The target is gas vesicle protein K from Microlunatus sagamiharensis.

Target sequence: MPRPDDLARAPLWELYVNVQLVQASLARLPVHLLALGVEIDRLEVVLRFQLSELADTDLEDIEEIQQDLDELTGFLLEIDRVVEVQTERDISGPANIWWVYLDRGSDAEVGTEDNAP

Starting binder sequence: MEWFFVKSYDEARRVLKREYPGAEIIKEEKAKKGNLLMVARLPSGRYLFANVLYDRKNPGKIAAVVVFELSKEDAEELFDMFYELNN

Structure prediction before any mutation:
Amino acid sequence: MPRPDDLARAPLWELYVNVQLVQASLARLPVHLLALGVEIDRLEVVLRFQLSELADTDLEDIEEIQQDLDELTGFLLEIDRVVEVQTERDISGPANIWWVYLDRGSDAEVGTEDNAP
Amino acid sequence: MEWFFVKSYDEARRVLKREYPGAEIIKEEKAKKGNLLMVARLPSGRYLFANVLYDRKNPGKIAAVVVFELSKEDAEELFDMFYELNN
């Protein structure tokens, strides 16, 4: 039986949580979302939403994403969220954040943007 | 991790082979919830795990595919984990 404490490998648990977050967000990404990230420490999860503005409908979508993630993971997680309003996304922060969604940035972005939802 | 919007299992398979040239699907199962789970072998000897996701608001509709490039062991373990959870 393989030992689960090999720190050199990416934990499958984090990959599992990432997939479930994508599943939770598919039909309801907030209109003003710039980036969605997740920090995972075993069962403690922090969702990070960066938005260009926070309308009531964005907050409703955020709450549904969090509730759906909780349901998809069997209510085992302790989920917190951080919601930040800013003019542009900022993914330069801690390396332990999995960025599940990134907006395309400016529509005039050159040469790299072909990942449309 | 990458993910792509797709509207069907067939589109998900086409996207997988387009984005990962030479990928050979070696394991594929439909879960009861409607996910399609796949493991593919790459020419490099690395593997893909792919999970074709449905729209939770419209359960009969396919919405996306999420893909990880992993070792064989990890791809197969992740496949088994999602199969058990989605059945």

Every structure and outcome here is computed, with designs judged by a model's score and not by experiment.

The first variant, E77R with N86D, is predicted to stabilize the complex and becomes the incumbent. Both edits lie in the binder's second helix. Arg77 rests against target Leu12 as the glutamate did, while Asp86 hydrogen-bonds to target Tyr16 and Gln20, where the asparagine had no lasting partner. Nearby, binder Met81 and Leu85 gain target Leu12 and Leu7, respectively. The carboxylate, a good hydrogen-bond acceptor, may secure this helix, although either edit could contribute.

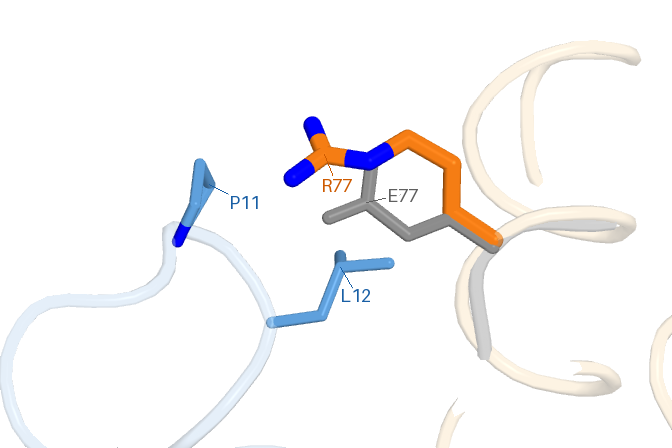
E77R beside target Pro11 and Leu12, with the old binder overlaid on the new pose, the old side chain gray, the new one orange and target residues blue. Only one of the repeated predictions is pictured each time, with dashes for its possible hydrogen bonds; the text follows the consensus of the predictions, so the two can differ.

Adding W3L and D86F to this incumbent is expected to reduce affinity. In the binder's first strand, Trp3 covers target Val22 and Leu26 and hydrogen-bonds to the backbone of target Val100; the smaller leucine keeps only Val22. Phe86 merely grazes target Gln20 and cannot form the aspartate's hydrogen bonds. Each edit thus removes polar contacts that a hydrocarbon side chain cannot replace.

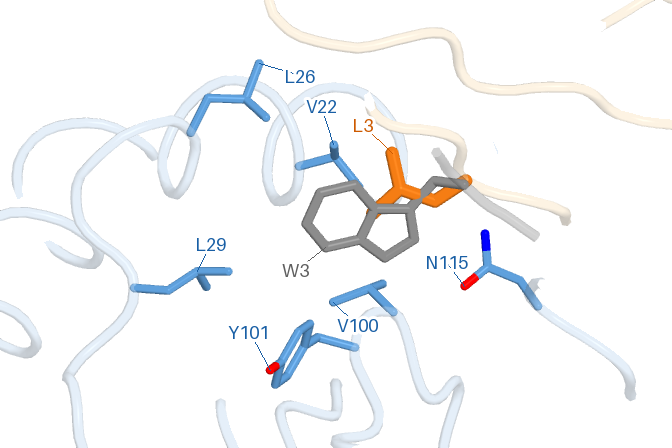
W3L among target Val22, Leu26, Val100 and Tyr101.

The variant carrying L53F and V65A is inferior by the score. On the binder's fourth strand, Phe53 meets the same target residues as leucine did: Val22, Gln23 and Leu26. Position 65 makes no stable contact in either form. Binder Trp3 loses its hydrogen bond, so the larger ring or the trimmed valine may disturb how the sheet sits.

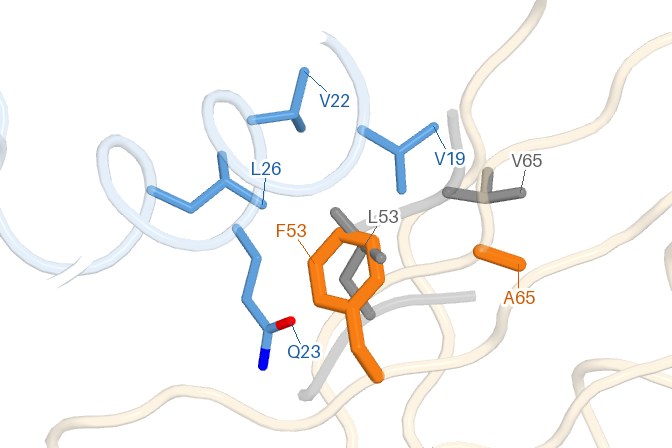
L53F and V65A with target Val19, Val22, Gln23 and Leu26.

With R56Q and L78K, the design is far less likely to bind, by the model. The incumbent's loop residue Arg56 forms salt bridges with target Asp68 and Glu71, and its helical Leu78 lies against target Leu12 and Leu15. The variant cannot be placed reliably on the target. Removing a complementary charge and putting a charge against leucines are both plausible causes.

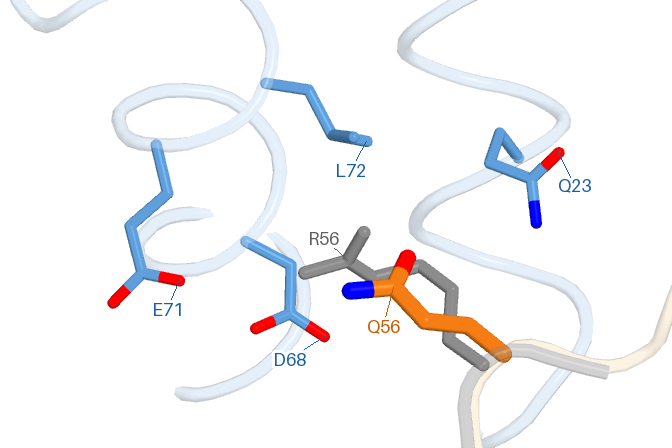
R56Q with target Gln23, Asp68, Glu71 and Leu72.

Together, M1K and A64P are predicted to destabilize the complex. Binder Met1 leans on target Val100, whereas lysine only brushes target Trp98. Pro64 keeps the alanine's contact with target Leu26, but the binder moves, and its Trp3 loses both Leu26 and the hydrogen bond to Val100. Proline lacks a backbone amide hydrogen and may fit poorly in the fifth strand.

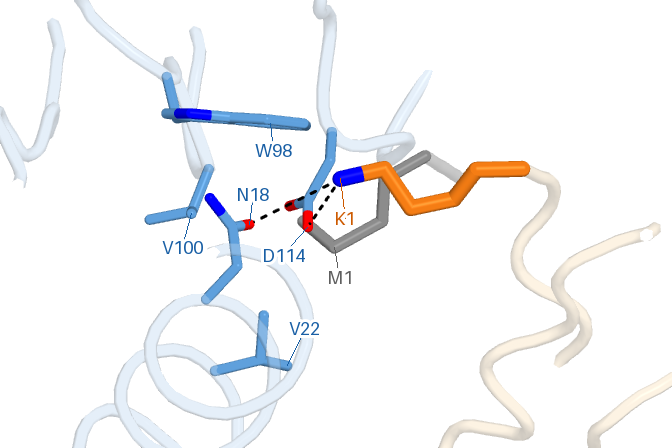
M1K near target Asn18, Val22, Trp98 and Val100.

Lower affinity is expected from V66R with F68L, both in the binder's fifth strand. Arg66 retains the valine's contacts with target Val19 and Val22 and adds a hydrogen bond to target Asn18. Leu68, however, scarcely reaches Val19, where phenylalanine covered both it and target Leu15. The new bond may not repay the lost nonpolar packing.

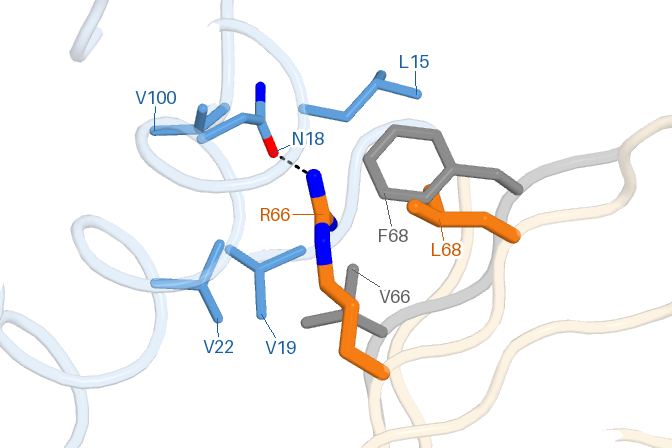
V66R and F68L with target Leu15, Asn18, Val19 and Val22.

Pairing M1F with F82Q gives a variant that is far inferior by the score. Binder residue 1 moves from target Val100 to Asn18, and Trp3 loses its hydrogen bond. In the second helix, Phe82 spans target Tyr16, Val19 and Gln20; glutamine keeps Tyr16 and hydrogen-bonds to Gln20 but gives up Val19. A polar amide may be a poor substitute for that ring, though the two edits are not separated.

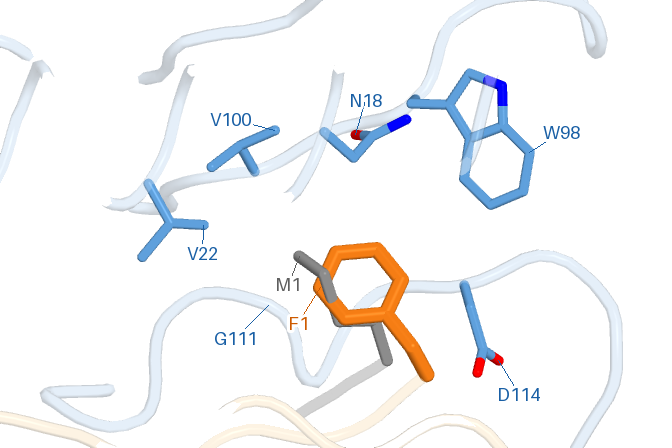
M1F near target Asn18, Val22, Trp98 and Val100.

F5Y and L70A make binding less likely, by the model. Binder Phe5, on the first strand, only skims the target, while Tyr5 lies against target Glu113 and makes a backbone-to-backbone hydrogen bond with it. Shortening binder Leu70 on the fifth strand removes its contact with target Leu15, a hydrophobic loss that may outweigh the addition.

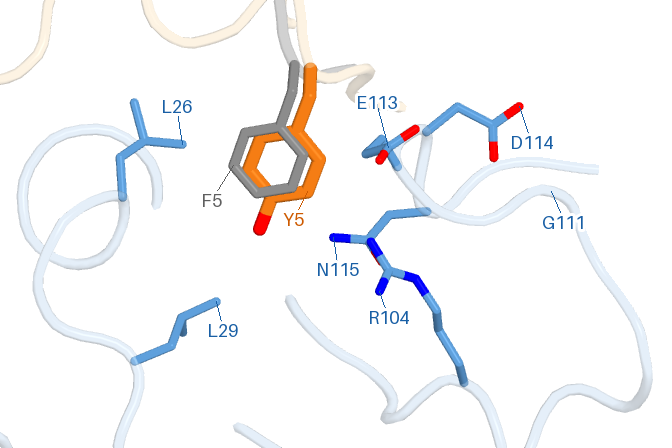
F5Y with target Leu26, Leu29, Gly111 and Glu113.

The combination of N51W and F68L is predicted to destabilize the complex greatly. Trp51, on the binder's fourth strand, contacts target Val19 just as the much smaller asparagine did. Leu68 hardly reaches target Leu15 or Val19, and binder Leu70 also loses Leu15. Both variants containing F68L fall behind, which suggests that the ring matters without isolating its effect.

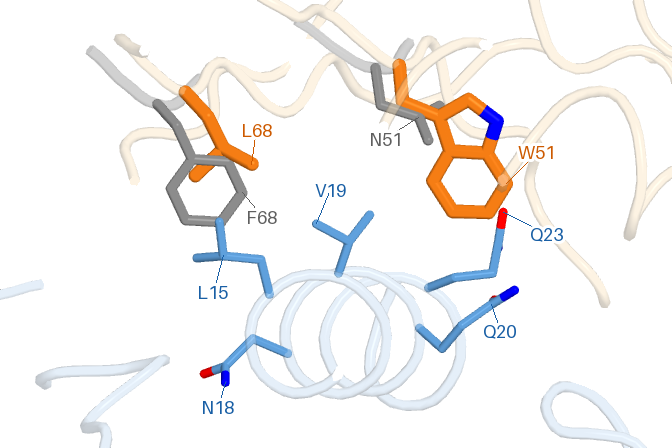
N51W and F68L with target Leu15, Asn18, Val19 and Gln23.

A large drop in affinity is expected for W3F with L78W. Binder Phe3 keeps target Val22 and Leu26 and adds Val110 and Thr112, but has no ring NH to donate to Val100. Trp78 touches the same target leucines as Leu78. The binder shifts, separating its Asn51 from target Val19 and its Val66 from target Val22, perhaps to accommodate the bulk at 78.

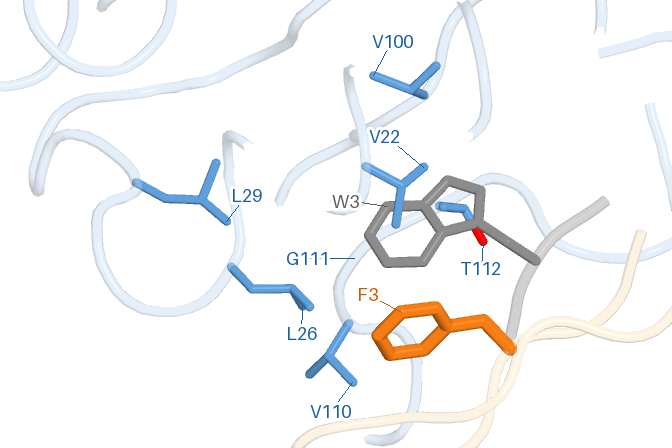
W3F among target Val22, Leu26, Val100, Val110 and Thr112.

K57H with L78Y is also far inferior by the score. In the binder's loop, His57 replaces a like-charge encounter with target Arg28 by a hydrogen bond. Tyr78 keeps target Leu12 and Leu15 and bonds to the backbone of Pro11. These changes look favorable and do not explain the result. Losses elsewhere, including binder Asn51 from target Val19 and binder Leu85 from target Leu7, hint at a poorer overall fit.

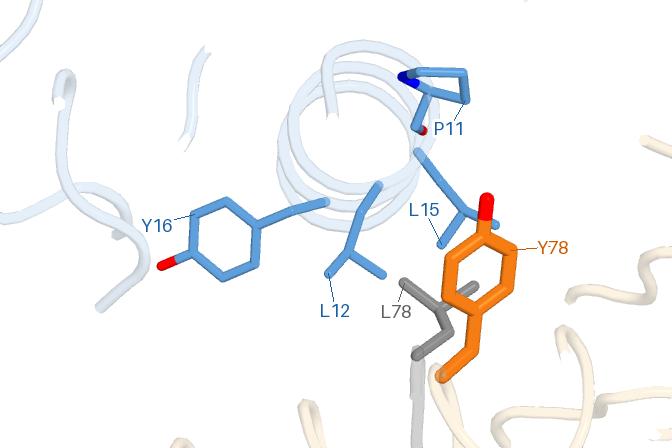
L78Y beside target Pro11, Leu12, Leu15 and Tyr16.

The model finds the variant with L53N and R56S less likely to bind. Binder Asn53 hydrogen-bonds to the backbone of target Val19 and keeps Gln23, but abandons Val22 and Leu26. Ser56 is short and uncharged, so the salt bridges to target Asp68 and Glu71 disappear. The binder also changes position, and either loss could be responsible.

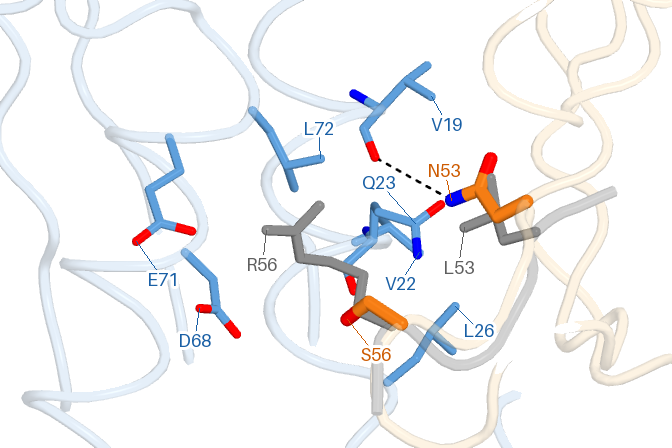
L53N and R56S with target Val19, Val22, Gln23, Asp68 and Glu71.

Introducing F68Y and L78V is expected to reduce affinity. Binder Tyr68 still meets target Leu15 and Val19, and Val78 still meets target Leu12 and Leu15, so the contacts offer no clear explanation. A hydroxyl may be costly on this nonpolar surface, and valine generally suits a helix less well than leucine.

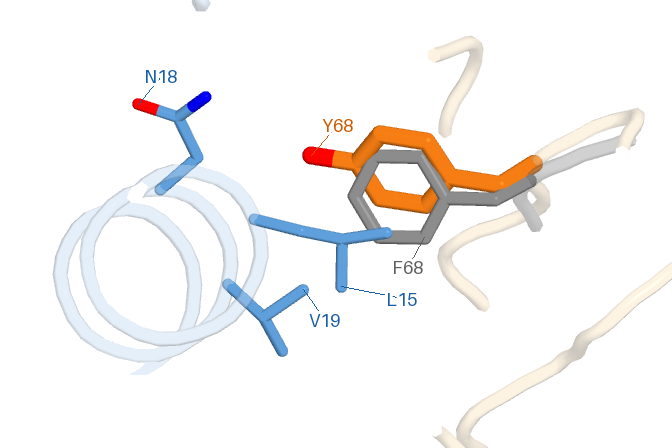
F68Y beside target Leu15, Asn18 and Val19.

The variant with F5Y and A63T is superior by the score and becomes the incumbent. Binder Tyr5, like the phenylalanine, touches the target only lightly, here at Leu26 and Leu29. Thr63, on the fifth strand, gives up the alanine's contact with Leu26, as do binder Leu53 and Ala64, while binder Asp55 gains target Ala27. These contacts do not readily explain the gain; threonine's preference for strands may help. The earlier setback with F5Y now seems more likely to reflect L70A.

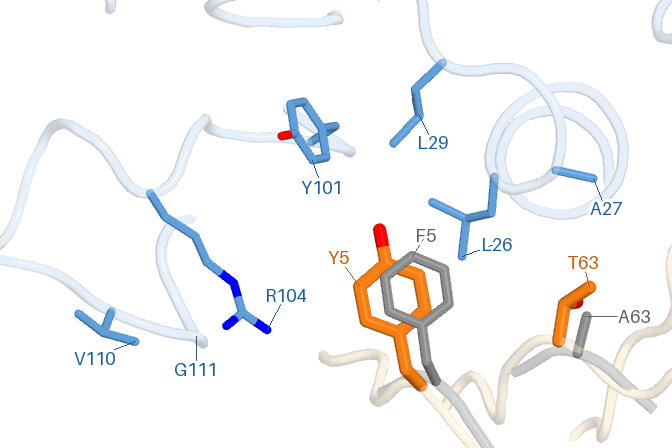
F5Y and A63T with target Leu26, Ala27 and Leu29.

Against the new incumbent, W3Y with M81F is predicted to destabilize the complex. Binder Tyr3 preserves the hydrogen bond to target Val100 and the contact with Leu26, but loses Val22. In the second helix, flexible Met81 reaches target Pro2, Leu12 and Tyr16, whereas the stiffer phenylalanine reaches only Pro2. Reduced packing at either site could account for the decline.

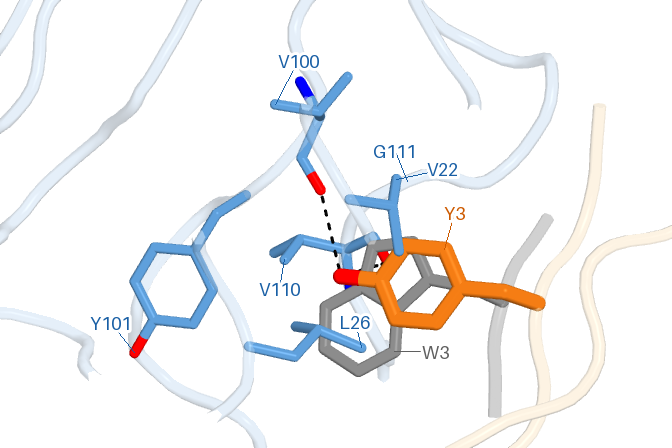
W3Y among target Val22, Leu26, Val100 and Tyr101.

L53F and D55N leave the design much less likely to bind, by the model. Binder Phe53 adds target Leu26 to the leucine's Val22 and Gln23, but loop residue Asn55 nearly loses the aspartate's contact with target Ala27, and the binder is displaced. Both variants with Phe53 fare poorly, consistent with limited room for a ring there.

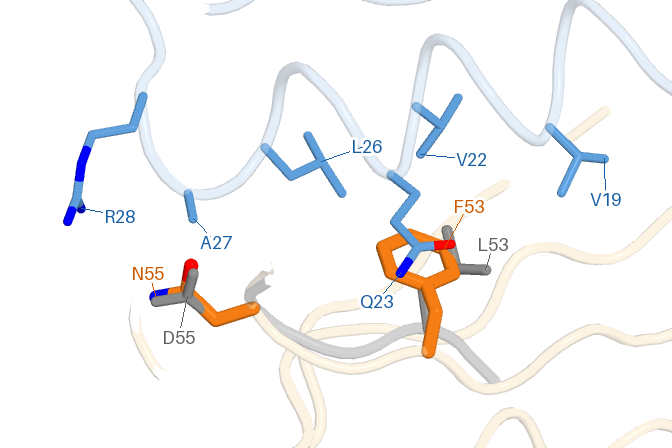
L53F and D55N with target Val22, Gln23, Leu26, Ala27 and Arg28.

F49Y with L85M leaves predicted affinity essentially unchanged, and the incumbent stays. Binder position 49, on the fourth strand, has no persistent target contact with either ring. In the second helix, Met85 lies against the target's Met1 and Tyr16 as leucine did, in keeping with an exchange of similarly sized nonpolar side chains.

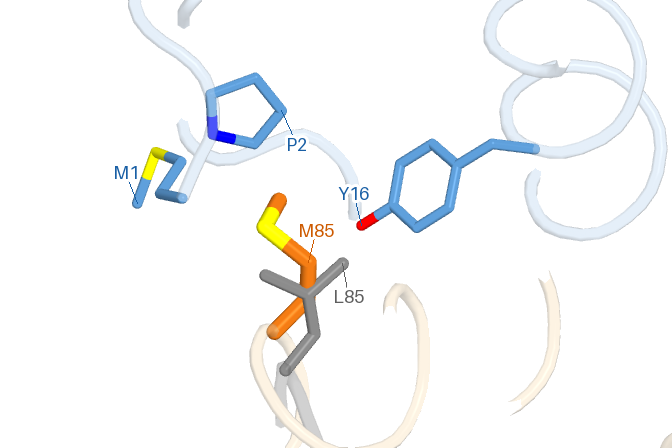
L85M beside target Met1, Pro2 and Tyr16.

Combining A31L with F49Y is predicted to stabilize the complex, and both edits are kept. Neither binder position 31, on the second strand, nor position 49 engages the target before or after. Binder Asp86 does gain packing and a renewed hydrogen bond with target Tyr16, so the effect may be indirect, through the binder's own fold. The preceding neutral result points toward A31L, but that edit is never tested alone.

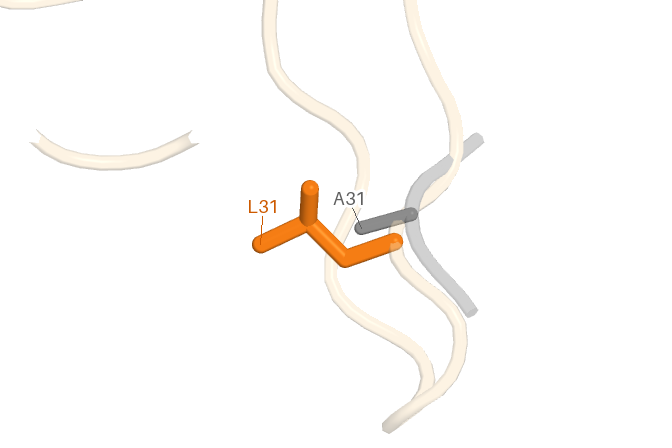
A31L in the binder, with no target residue near enough to draw.

The edits L53K and V66E are expected to reduce affinity sharply. In the incumbent, Leu53 and Val66 both press against target Val22, and Leu53 also meets target Gln23. The model finds no dependable arrangement for the variant. A likely reason is that charged groups would have to shed water to lie against this nonpolar patch.

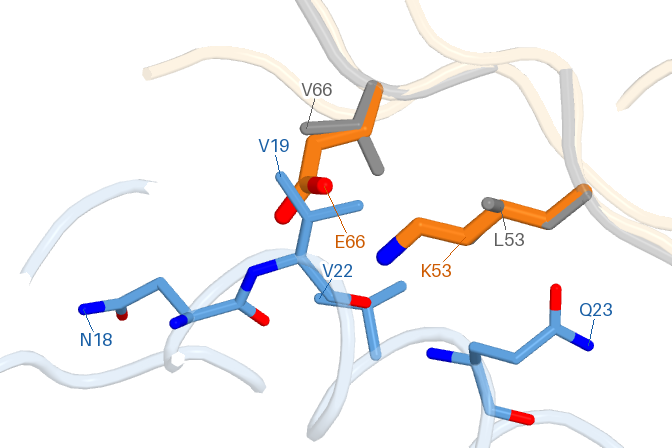
L53K and V66E overlaid on the earlier design's pose, with target Asn18, Val19, Val22 and Gln23.

The best design overall carries F5Y, A31L, F49Y, A63T, E77R and N86D. It is far superior to the start by the score, and its interface is predicted with confidence.

Final binder sequence: MEWFYVKSYDEARRVLKREYPGAEIIKEEKLKKGNLLMVARLPSGRYLYANVLYDRKNPGKITAVVVFELSKEDAERLFDMFYELDN

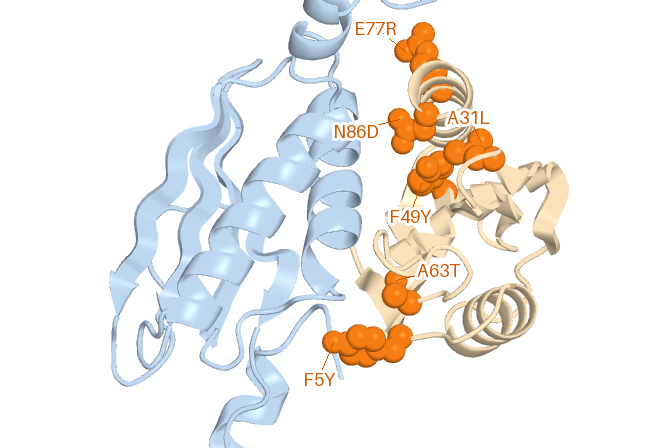
The whole final complex, with the target pale blue, the binder pale orange and side chains that differ from the start as orange spheres.

The predictions favor a binder that covers the target's helical run of Leu12, Leu15, Tyr16, Val19, Val22 and Leu26 with closely fitted nonpolar side chains. On the binder's sheet, that means leucine at 53 and 70, valine at 66, phenylalanine at 68 and tryptophan at 3, the only residue tried there that combines packing on target Val22 and Leu26 with a hydrogen bond to the Val100 backbone. On the second helix, it means leucine at 78, methionine at 81, phenylalanine at 82 and leucine or methionine at 85.

Around this core, the favored designs offer complementary polar groups: binder Arg56 for target Asp68 and Glu71, and binder Asp86 for target Tyr16 and Gln20. Positions with little or no target contact also deserve attention, since two of the three predicted gains involve them. Because edits come in pairs, preferences at single positions remain inferences. Taken together, the predictions argue against charges at binder 53, 66 or 78, bulky rings at 53 or 78, smaller side chains in the nonpolar core, and trading established packing for a new hydrogen bond.